A lone arginine sits among aspartates in a surface loop of the target, a carrier domain-containing protein from the Microgenomates group. The binder is an antibody Fv with heavy (HC) and light (LC) chains, each numbered sequentially. All structures and binding effects here are computed estimates that still need experimental confirmation.

Target: MDRQDILKTIQTVCSETIGIDPKEITPHADLRDDLGLSLPDIANILTNLQAPLHLVIPKEQVKSLLVDMVTVEDIITFVEDELVMS

Starting design: VH: EVKLVESGGGLVKPGGSLKLSCAASGFTFSKLAMSWVRQTPEKRLEWVATITSNEDVVYSLDSVKGRFTFFRDNARNTLYLQMSSLRSEDTAMYFCSRGEYLQSFAYWGQGTLVTVSS VL: DVLMTQTPLSLPVGLGDQASISCRSSQSLVRSKGKSSLEWYLQKPGQSPKLLIYKGSNRASGVPDRFSGSGSGTDFTLKISRVEAEDLGVYYCFQSGYEPFTFGGGTKLEIK

Folding the sequences together gives this model.
Amino acid sequence: MDRQDILKTIQTVCSETIGIDPKEITPHADLRDDLGLSLPDIANILTNLQAPLHLVIPKEQVKSLLVDMVTVEDIITFVEDELVMS
Amino acid sequence: EVKLVESGGGLVKPGGSLKLSCAASGFTFSKLAMSWVRQTPEKRLEWVATITSNEDVVYSLDSVKGRFTFFRDNARNTLYLQMSSLRSEDTAMYFCSRGEYLQSFAYWGQGTLVTVSS
Amino acid sequence: DVLMTQTPLSLPVGLGDQASISCRSSQSLVRSKGKSSLEWYLQKPGQSPKLLIYKGSNRASGVPDRFSGSGSGTDFTLKISRVEAEDLGVYYCFQSGYEPFTFGGGTKLEIK
Repeated sequence: MDRQDILKTIQTVCSETIGIDPKEITPHADLRDDLGLSLPDIANILTNLQAPLHLVIPKEQVKSLLVDMVTVEDIITFVEDELVMS
Repeated sequence: EVKLVESGGGLVKPGGSLKLSCAASGFTFSKLAMSWVRQTPEKRLEWVATITSNEDVVYSLDSVKGRFTFFRDNARNTLYLQMSSLRSEDTAMYFCSRGEYLQSFAYWGQGTLVTVSS
Repeated sequence: DVLMTQTPLSLPVGLGDQASISCRSSQSLVRSKGKSSLEWYLQKPGQSPKLLIYKGSNRASGVPDRFSGSGSGTDFTLKISRVEAEDLGVYYCFQSGYEPFTFGGGTKLEIK
């Protein structure tokens, strides 16, 4: 699964989870400042990415992961790293 | 049509327990975060908690941590709030709510009343 | 925690008058592009709260254009250009920029 496929999945999940226009979801977009997402919003997006990407994120790790997730690119990088480790 | 209906409120003594339910319909409940908001007798509104789609992450007021447990049954489209060690300051009308993009509480139920009194 | 302070606590108006309600946050709510994580809610007697304004100035679906939100940073205003009987109730501001999320104390709009 390449970066384009990951980005498209993130766009779909954001649209279904929050109702945001997928065209707003670009790699450089700041999750809080550009997209206006709250911490619970971002956590819920991560939660909903697990099934379509075949990921398991331990629930106790979600909040600590959000500390380092500023942009959509940070989510893409996290997903890439998790898919390599699987 | 989005519909939220809370139930399970009642009168309980301090230190007691109570379980609230919120029945949801009209949307894909299993993919959306849900919130609890309460209104005190003084008419102050307080956000209580937001729960992710499968309970992986809960954000809540510090004052309810360890006393309130938030969970959901996605197969039944129902949100739950288990309250324990109840205090008089927990007396409130409890609403469940669903947001939309940039809109924290776009849909509200009618609320269910919890009274904590000796 | 972000403290949200509303003034006035009670606002008596005549039908057809303009009404103006103020909300001040203890820290800036400004995000990129100058939009603020500030919402306004109306609770009519015996009803649940209803969203009126989000991101400081955007009207929610079905909200009449006589309602307008303005302000930025720490100072926000809700204006009703021509008050109608159905506008009576308690107005609350709310911030979603910083956890825990917090409401203002409310402003009761009532008939003179």

Each mutant is built from, and compared with, the best design so far, called the working design.

Is the predicted effect of HC K31L with LC S96D on affinity positive, negative or null? Positive. In CDR-H1, leucine gives up the salt bridge to target E16 but keeps the backbone hydrogen bonds to target N44 and N48. LC D96, like the serine, only grazes target S38. The contacts do not explain the gain, but both mutations enter the working design.

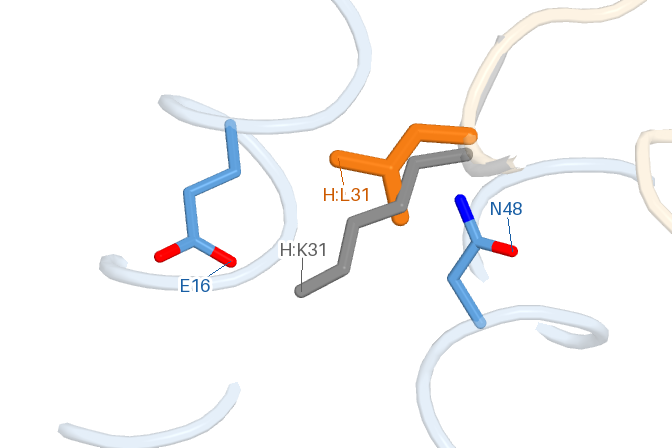
HC K31L beside target E16 and N48, with the old side chain gray, the new one orange and target residues blue. Each close-up shows one of several predicted models, with close polar atoms joined by dashes; some don't hold up in repeat predictions, and the text doesn't count them.

How would you characterise the impact of HC L31F and L32F on the modelled bound state? It is destabilised. HC F31 adds packing against target E16 and T17, and HC F32 rests on T17, which leucine only brushed. Neighbouring rings may be too bulky here, despite the added contact.

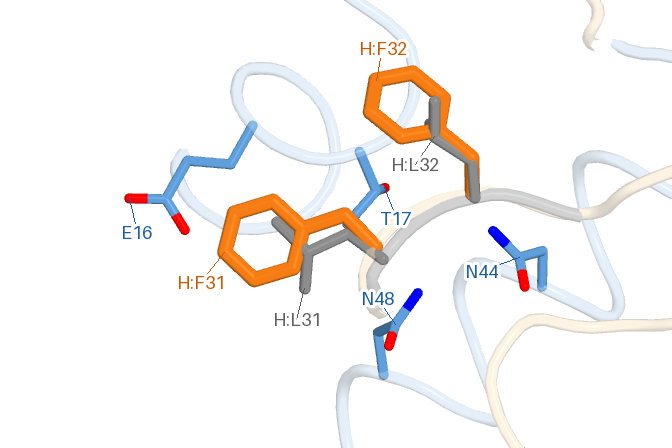
HC L31F and L32F with target E16, T17, N44 and N48.

What is the binding consequence of HC L31R, V57F and L102A with LC R31Y? Greatly reduced predicted binding. HC R31 restores the bridge to target E16, but HC F57 loses target A43 and K63, and HC A102 leaves target G36. LC Y31, being uncharged, drops the salt bridge to target D33. These losses probably outweigh the restored pair.

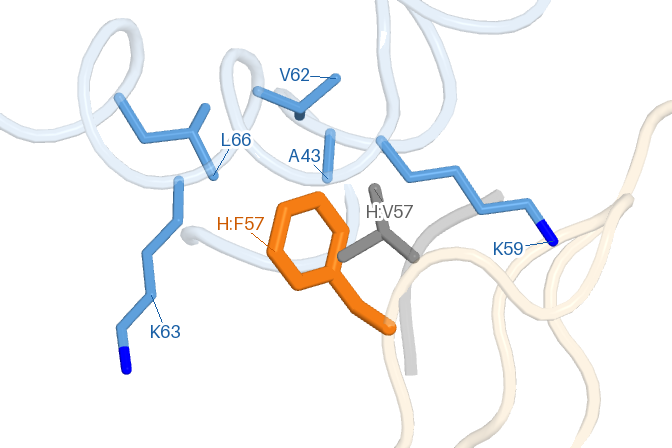
HC V57F with target A43, K59, V62, K63 and L66.

Do HC V58E and LC S32N improve recognition of the target? No, predicted recognition is about the same. HC 58 binds target K63 through its backbone, which glutamate can do as well as valine. LC N32 loses serine's hydrogen bond to target D33, apparently at little cost.

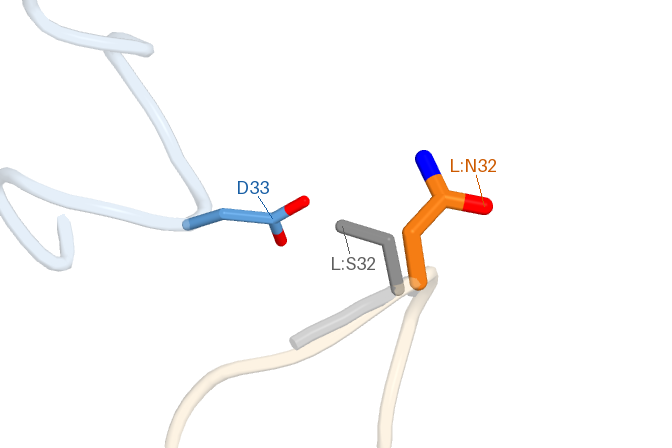
LC S32N beside target D33.

Do HC L32I and T52L with LC S32P and G97E raise or lower predicted affinity? They raise it. In CDR-L3, E97 replaces a backbone hydrogen bond to target R32 with a salt bridge. HC I32 settles against target T17, HC L52 keeps target A43 and N44 while leaving T47, and LC P32 forgoes the hydrogen bond to target D33. Charge pairing and a snugger fit are plausible causes, though neither is isolated. All four mutations join the working design.

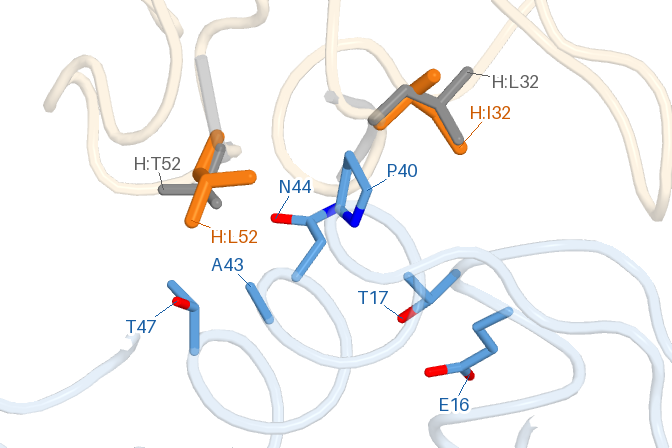
HC T52L and L32I with target E16, T17, P40, A43, N44 and T47.

What do HC A33P and D56L do to the modelled bound state? They destabilise it. HC P33 still lies against target N44, while HC L56 touches target K59 without aspartate's salt bridge. Either the lost charge or proline's constraint on the backbone could be responsible.

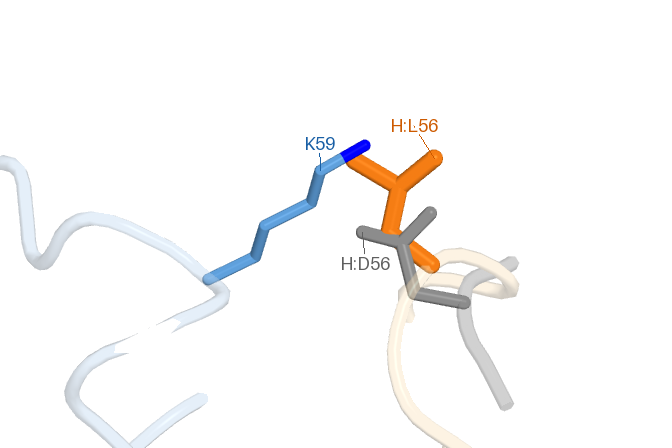
HC D56L beside target K59.

What follows for binding when HC D56L is paired with HC N54D? Predicted binding is essentially unaltered. HC D54 contacts target T47 as asparagine did, and the bridge to target K59 is again absent. This casts suspicion on the proline in the previous mutant, unless the new aspartate compensates for the old.

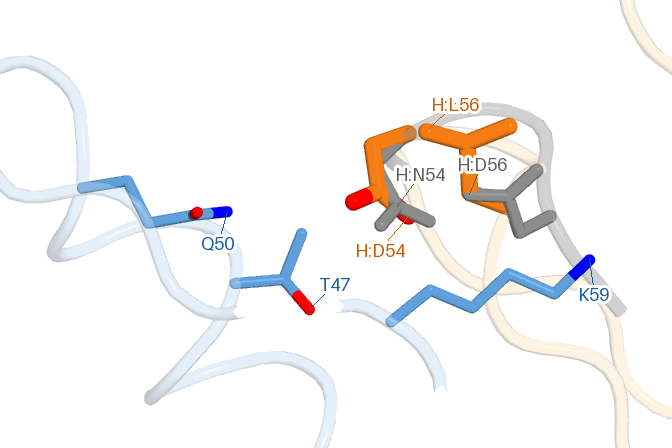
HC N54D and D56L with target T47, Q50 and K59.

Does HC L31Y with LC P32G, K33H and K55L confer improved recognition? No, predicted recognition worsens sharply. HC Y31 gains contact with target E16, and LC G32 remains peripheral. However, LC H33 trades a salt bridge to target D34 for a hydrogen bond, LC L55 loses its hold on target G36, and the bridge from LC R31 to target D33 disappears. Stripping positive charge from around this acidic loop is a likely cause.

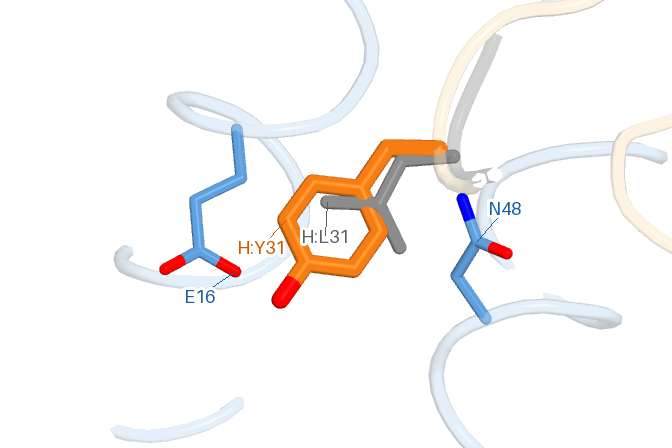
HC L31Y with target E16 and N48.

Is the effect of HC S53L and Y101H with LC K33Y and K35R positive, negative or null? Strongly negative for predicted affinity. HC L53 touches target T47 and N48 but loses serine's hydrogen bonds to N44 and N48. In CDR-H3, the smaller H101 no longer reaches target L37. LC Y33 forfeits the bridge to target D34, and LC R35's new bonds to the backbone of D33 and D34 evidently do not compensate.

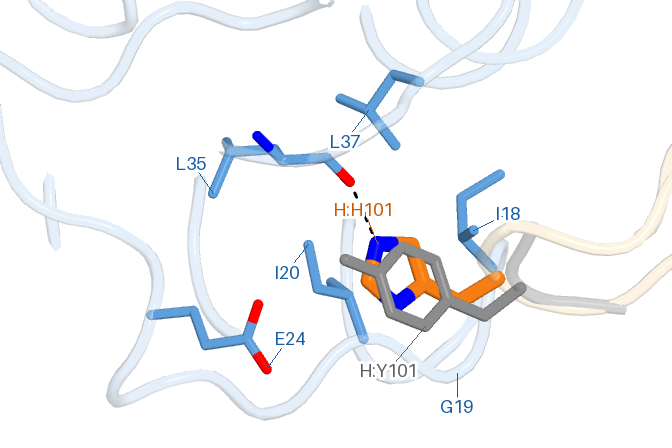
HC Y101H with target I18, G19, I20, E24, L35 and L37.

How does the bound state respond to HC L31I, S53A and Y59R with LC R31F? It is markedly destabilised in the model. HC I31 adds contact with target E16 and N48, but HC A53 lacks the hydroxyl that bonded to N44 and N48. HC R59 keeps target P40 while losing A43 and K63, and LC F31 abandons target R32 and D33 for G36. The damage may well be shared.

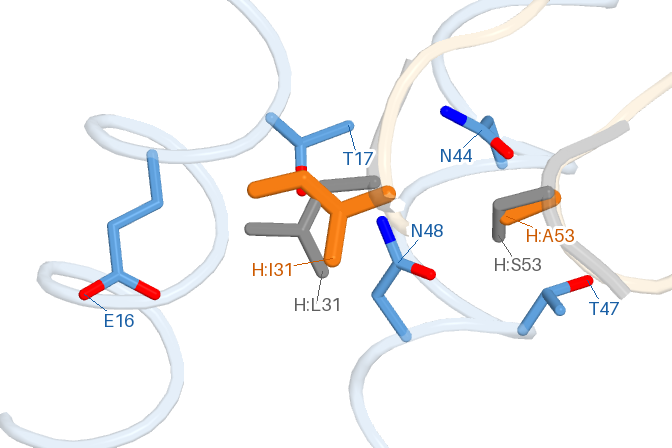
HC L31I and S53A with target E16, T17, N44, T47 and N48.

What do HC N54H and L102V with LC R31D and D96E mean for binding? Much weaker predicted binding. HC H54 and V102 keep their contacts with target T47 and G36 respectively, and LC E96 rests against target S38. LC D31 loses all steady contact, including the bridge to target D33. Reversing a charge beside an aspartate-rich loop is the leading suspect.

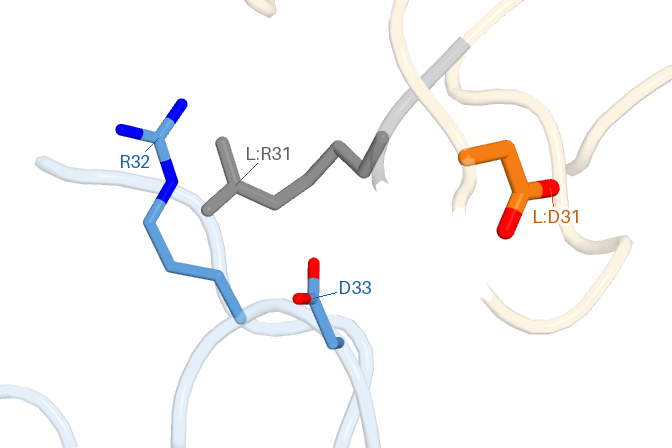
LC R31D with target R32 and D33.

Do HC I32F and Y101L with LC P32V and E97D improve recognition? No, predicted recognition is far poorer. HC F32 stays on target T17, LC D97 still pairs with target R32, and LC V32 gains a backbone bond to target D33. HC L101 keeps its backbone bond to target I18 but touches G19 instead of packing among I18, I20, L35 and L37. It also loses the hydrogen bond to the L35 backbone, suggesting that hydrophobicity alone cannot replace tyrosine.

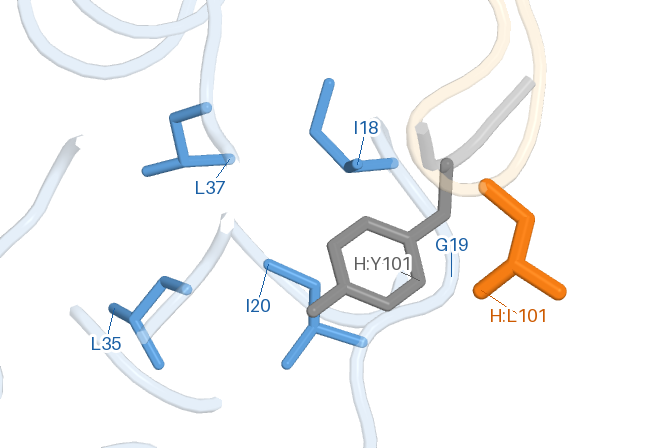
HC Y101L with target I18, G19, I20, L35 and L37.

Which way do HC I32Q and LC K35M move predicted affinity? Neither way appreciably. HC Q32 exchanges packing on target T17 for a hydrogen bond to its backbone. LC M35 keeps target G36 and releases D33 and D34. The lysine formed no salt bridge, which may explain why it seems dispensable.

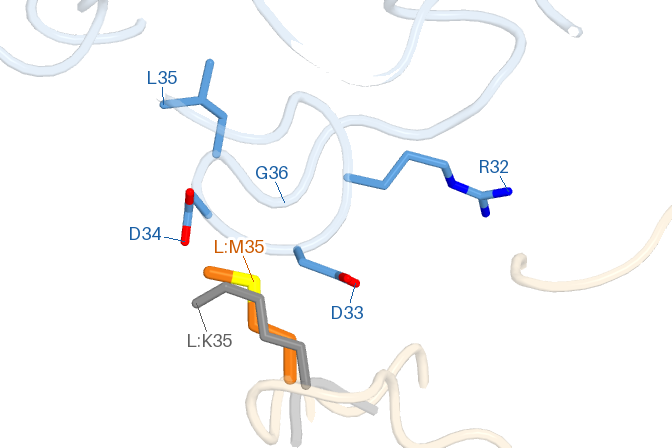
LC K35M with target R32, D33, D34, L35 and G36.

How would you describe the modelled bound state with HC L31H and LC K33R? It is practically unaltered. HC H31 adds contact with target E16 and keeps the backbone bonds to N44 and N48. LC R33 preserves the salt bridge to target D34, so either basic side chain appears to serve.

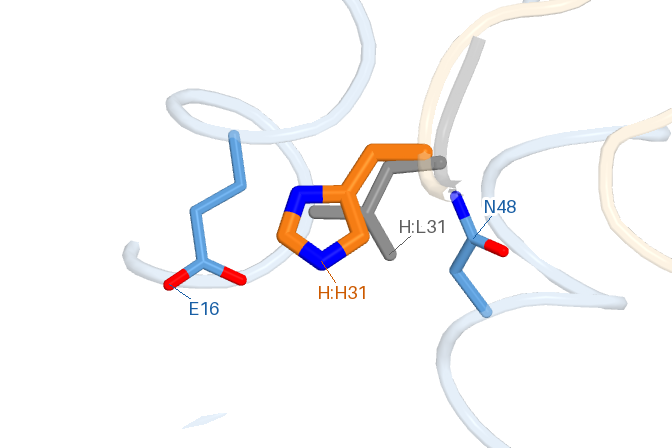
HC L31H with target E16 and N48.

What is the binding consequence of HC S53G, D56E and Y101M with LC E99W? Greatly reduced predicted binding, with no reliable pose from which to read new contacts. The mutations remove the serine hydroxyl facing target N44 and N48, the tyrosine ring beside I18, and the glutamate paired with K63. They also lengthen the acid facing target K59. Blame cannot be apportioned.

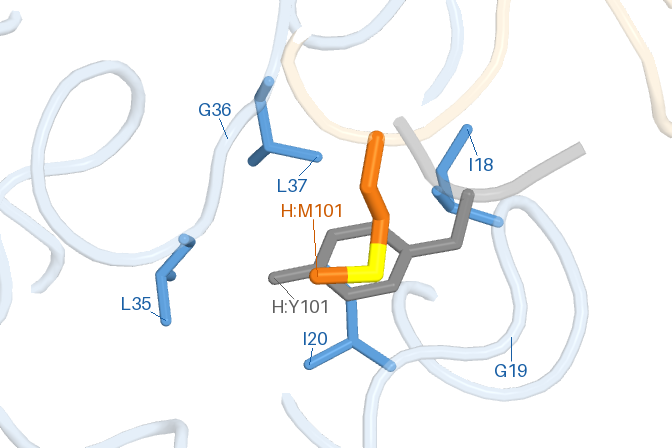
HC Y101M with target I18, G19, I20, L35, G36 and L37.

Does HC Y101G with LC R31H, K33N and E97D confer better recognition? No, predicted recognition falls steeply. HC G101 retains only the backbone bond to target I18, vacating the hydrophobic patch. LC H31 and N33 give up the salt bridges to target D33 and D34, although LC D97 keeps the one to R32. Both the missing ring and the missing charges probably matter.

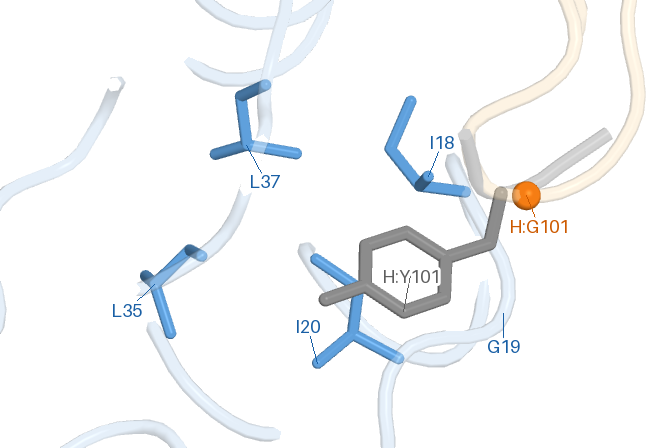
HC Y101G with target I18, G19, I20, L35 and L37.

The best design overall is therefore the working design, carrying HC K31L, L32I and T52L with LC S32P, S96D and G97E. Its interface is modelled with confidence, and it is predicted to bind far better than the start.

Final design: VH: EVKLVESGGGLVKPGGSLKLSCAASGFTFSLIAMSWVRQTPEKRLEWVATILSNEDVVYSLDSVKGRFTFFRDNARNTLYLQMSSLRSEDTAMYFCSRGEYLQSFAYWGQGTLVTVSS VL: DVLMTQTPLSLPVGLGDQASISCRSSQSLVRPKGKSSLEWYLQKPGQSPKLLIYKGSNRASGVPDRFSGSGSGTDFTLKISRVEAEDLGVYYCFQDEYEPFTFGGGTKLEIK

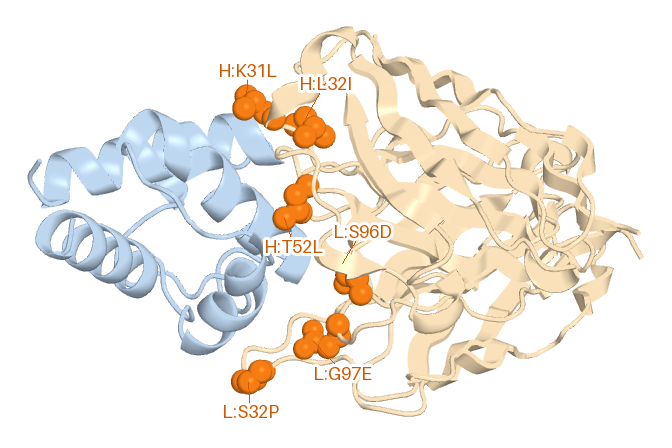
The final complex, with the target pale blue, the binder pale orange and side chains that differ from the start as orange spheres.

The predictions favor tyrosine at HC 101, with its ring against target I18, I20, L35 and L37 and a hydrogen bond to the L35 backbone. They also favor matched charges along the target's loop: arginine at LC 31 for D33, lysine or arginine at LC 33 for D34, and glutamate at LC 97 for R32. Along the target helix, they favor a small hydroxyl at HC 53 for N44 and N48, leucine at HC 52 for A43 and N44, and tyrosine at HC 59 over P40 and A43. Moderate aliphatic residues suit HC 31 and 32, where a salt bridge to target E16 appears unnecessary.

HC 58 and LC 35 look more forgiving. The changes to avoid are replacing HC Y101 or S53, removing the positive charge at LC 31 or 33, and crowding CDR-H1 with large rings. Because every mutant combines mutations, these preferences are inferred from patterns across the mutants.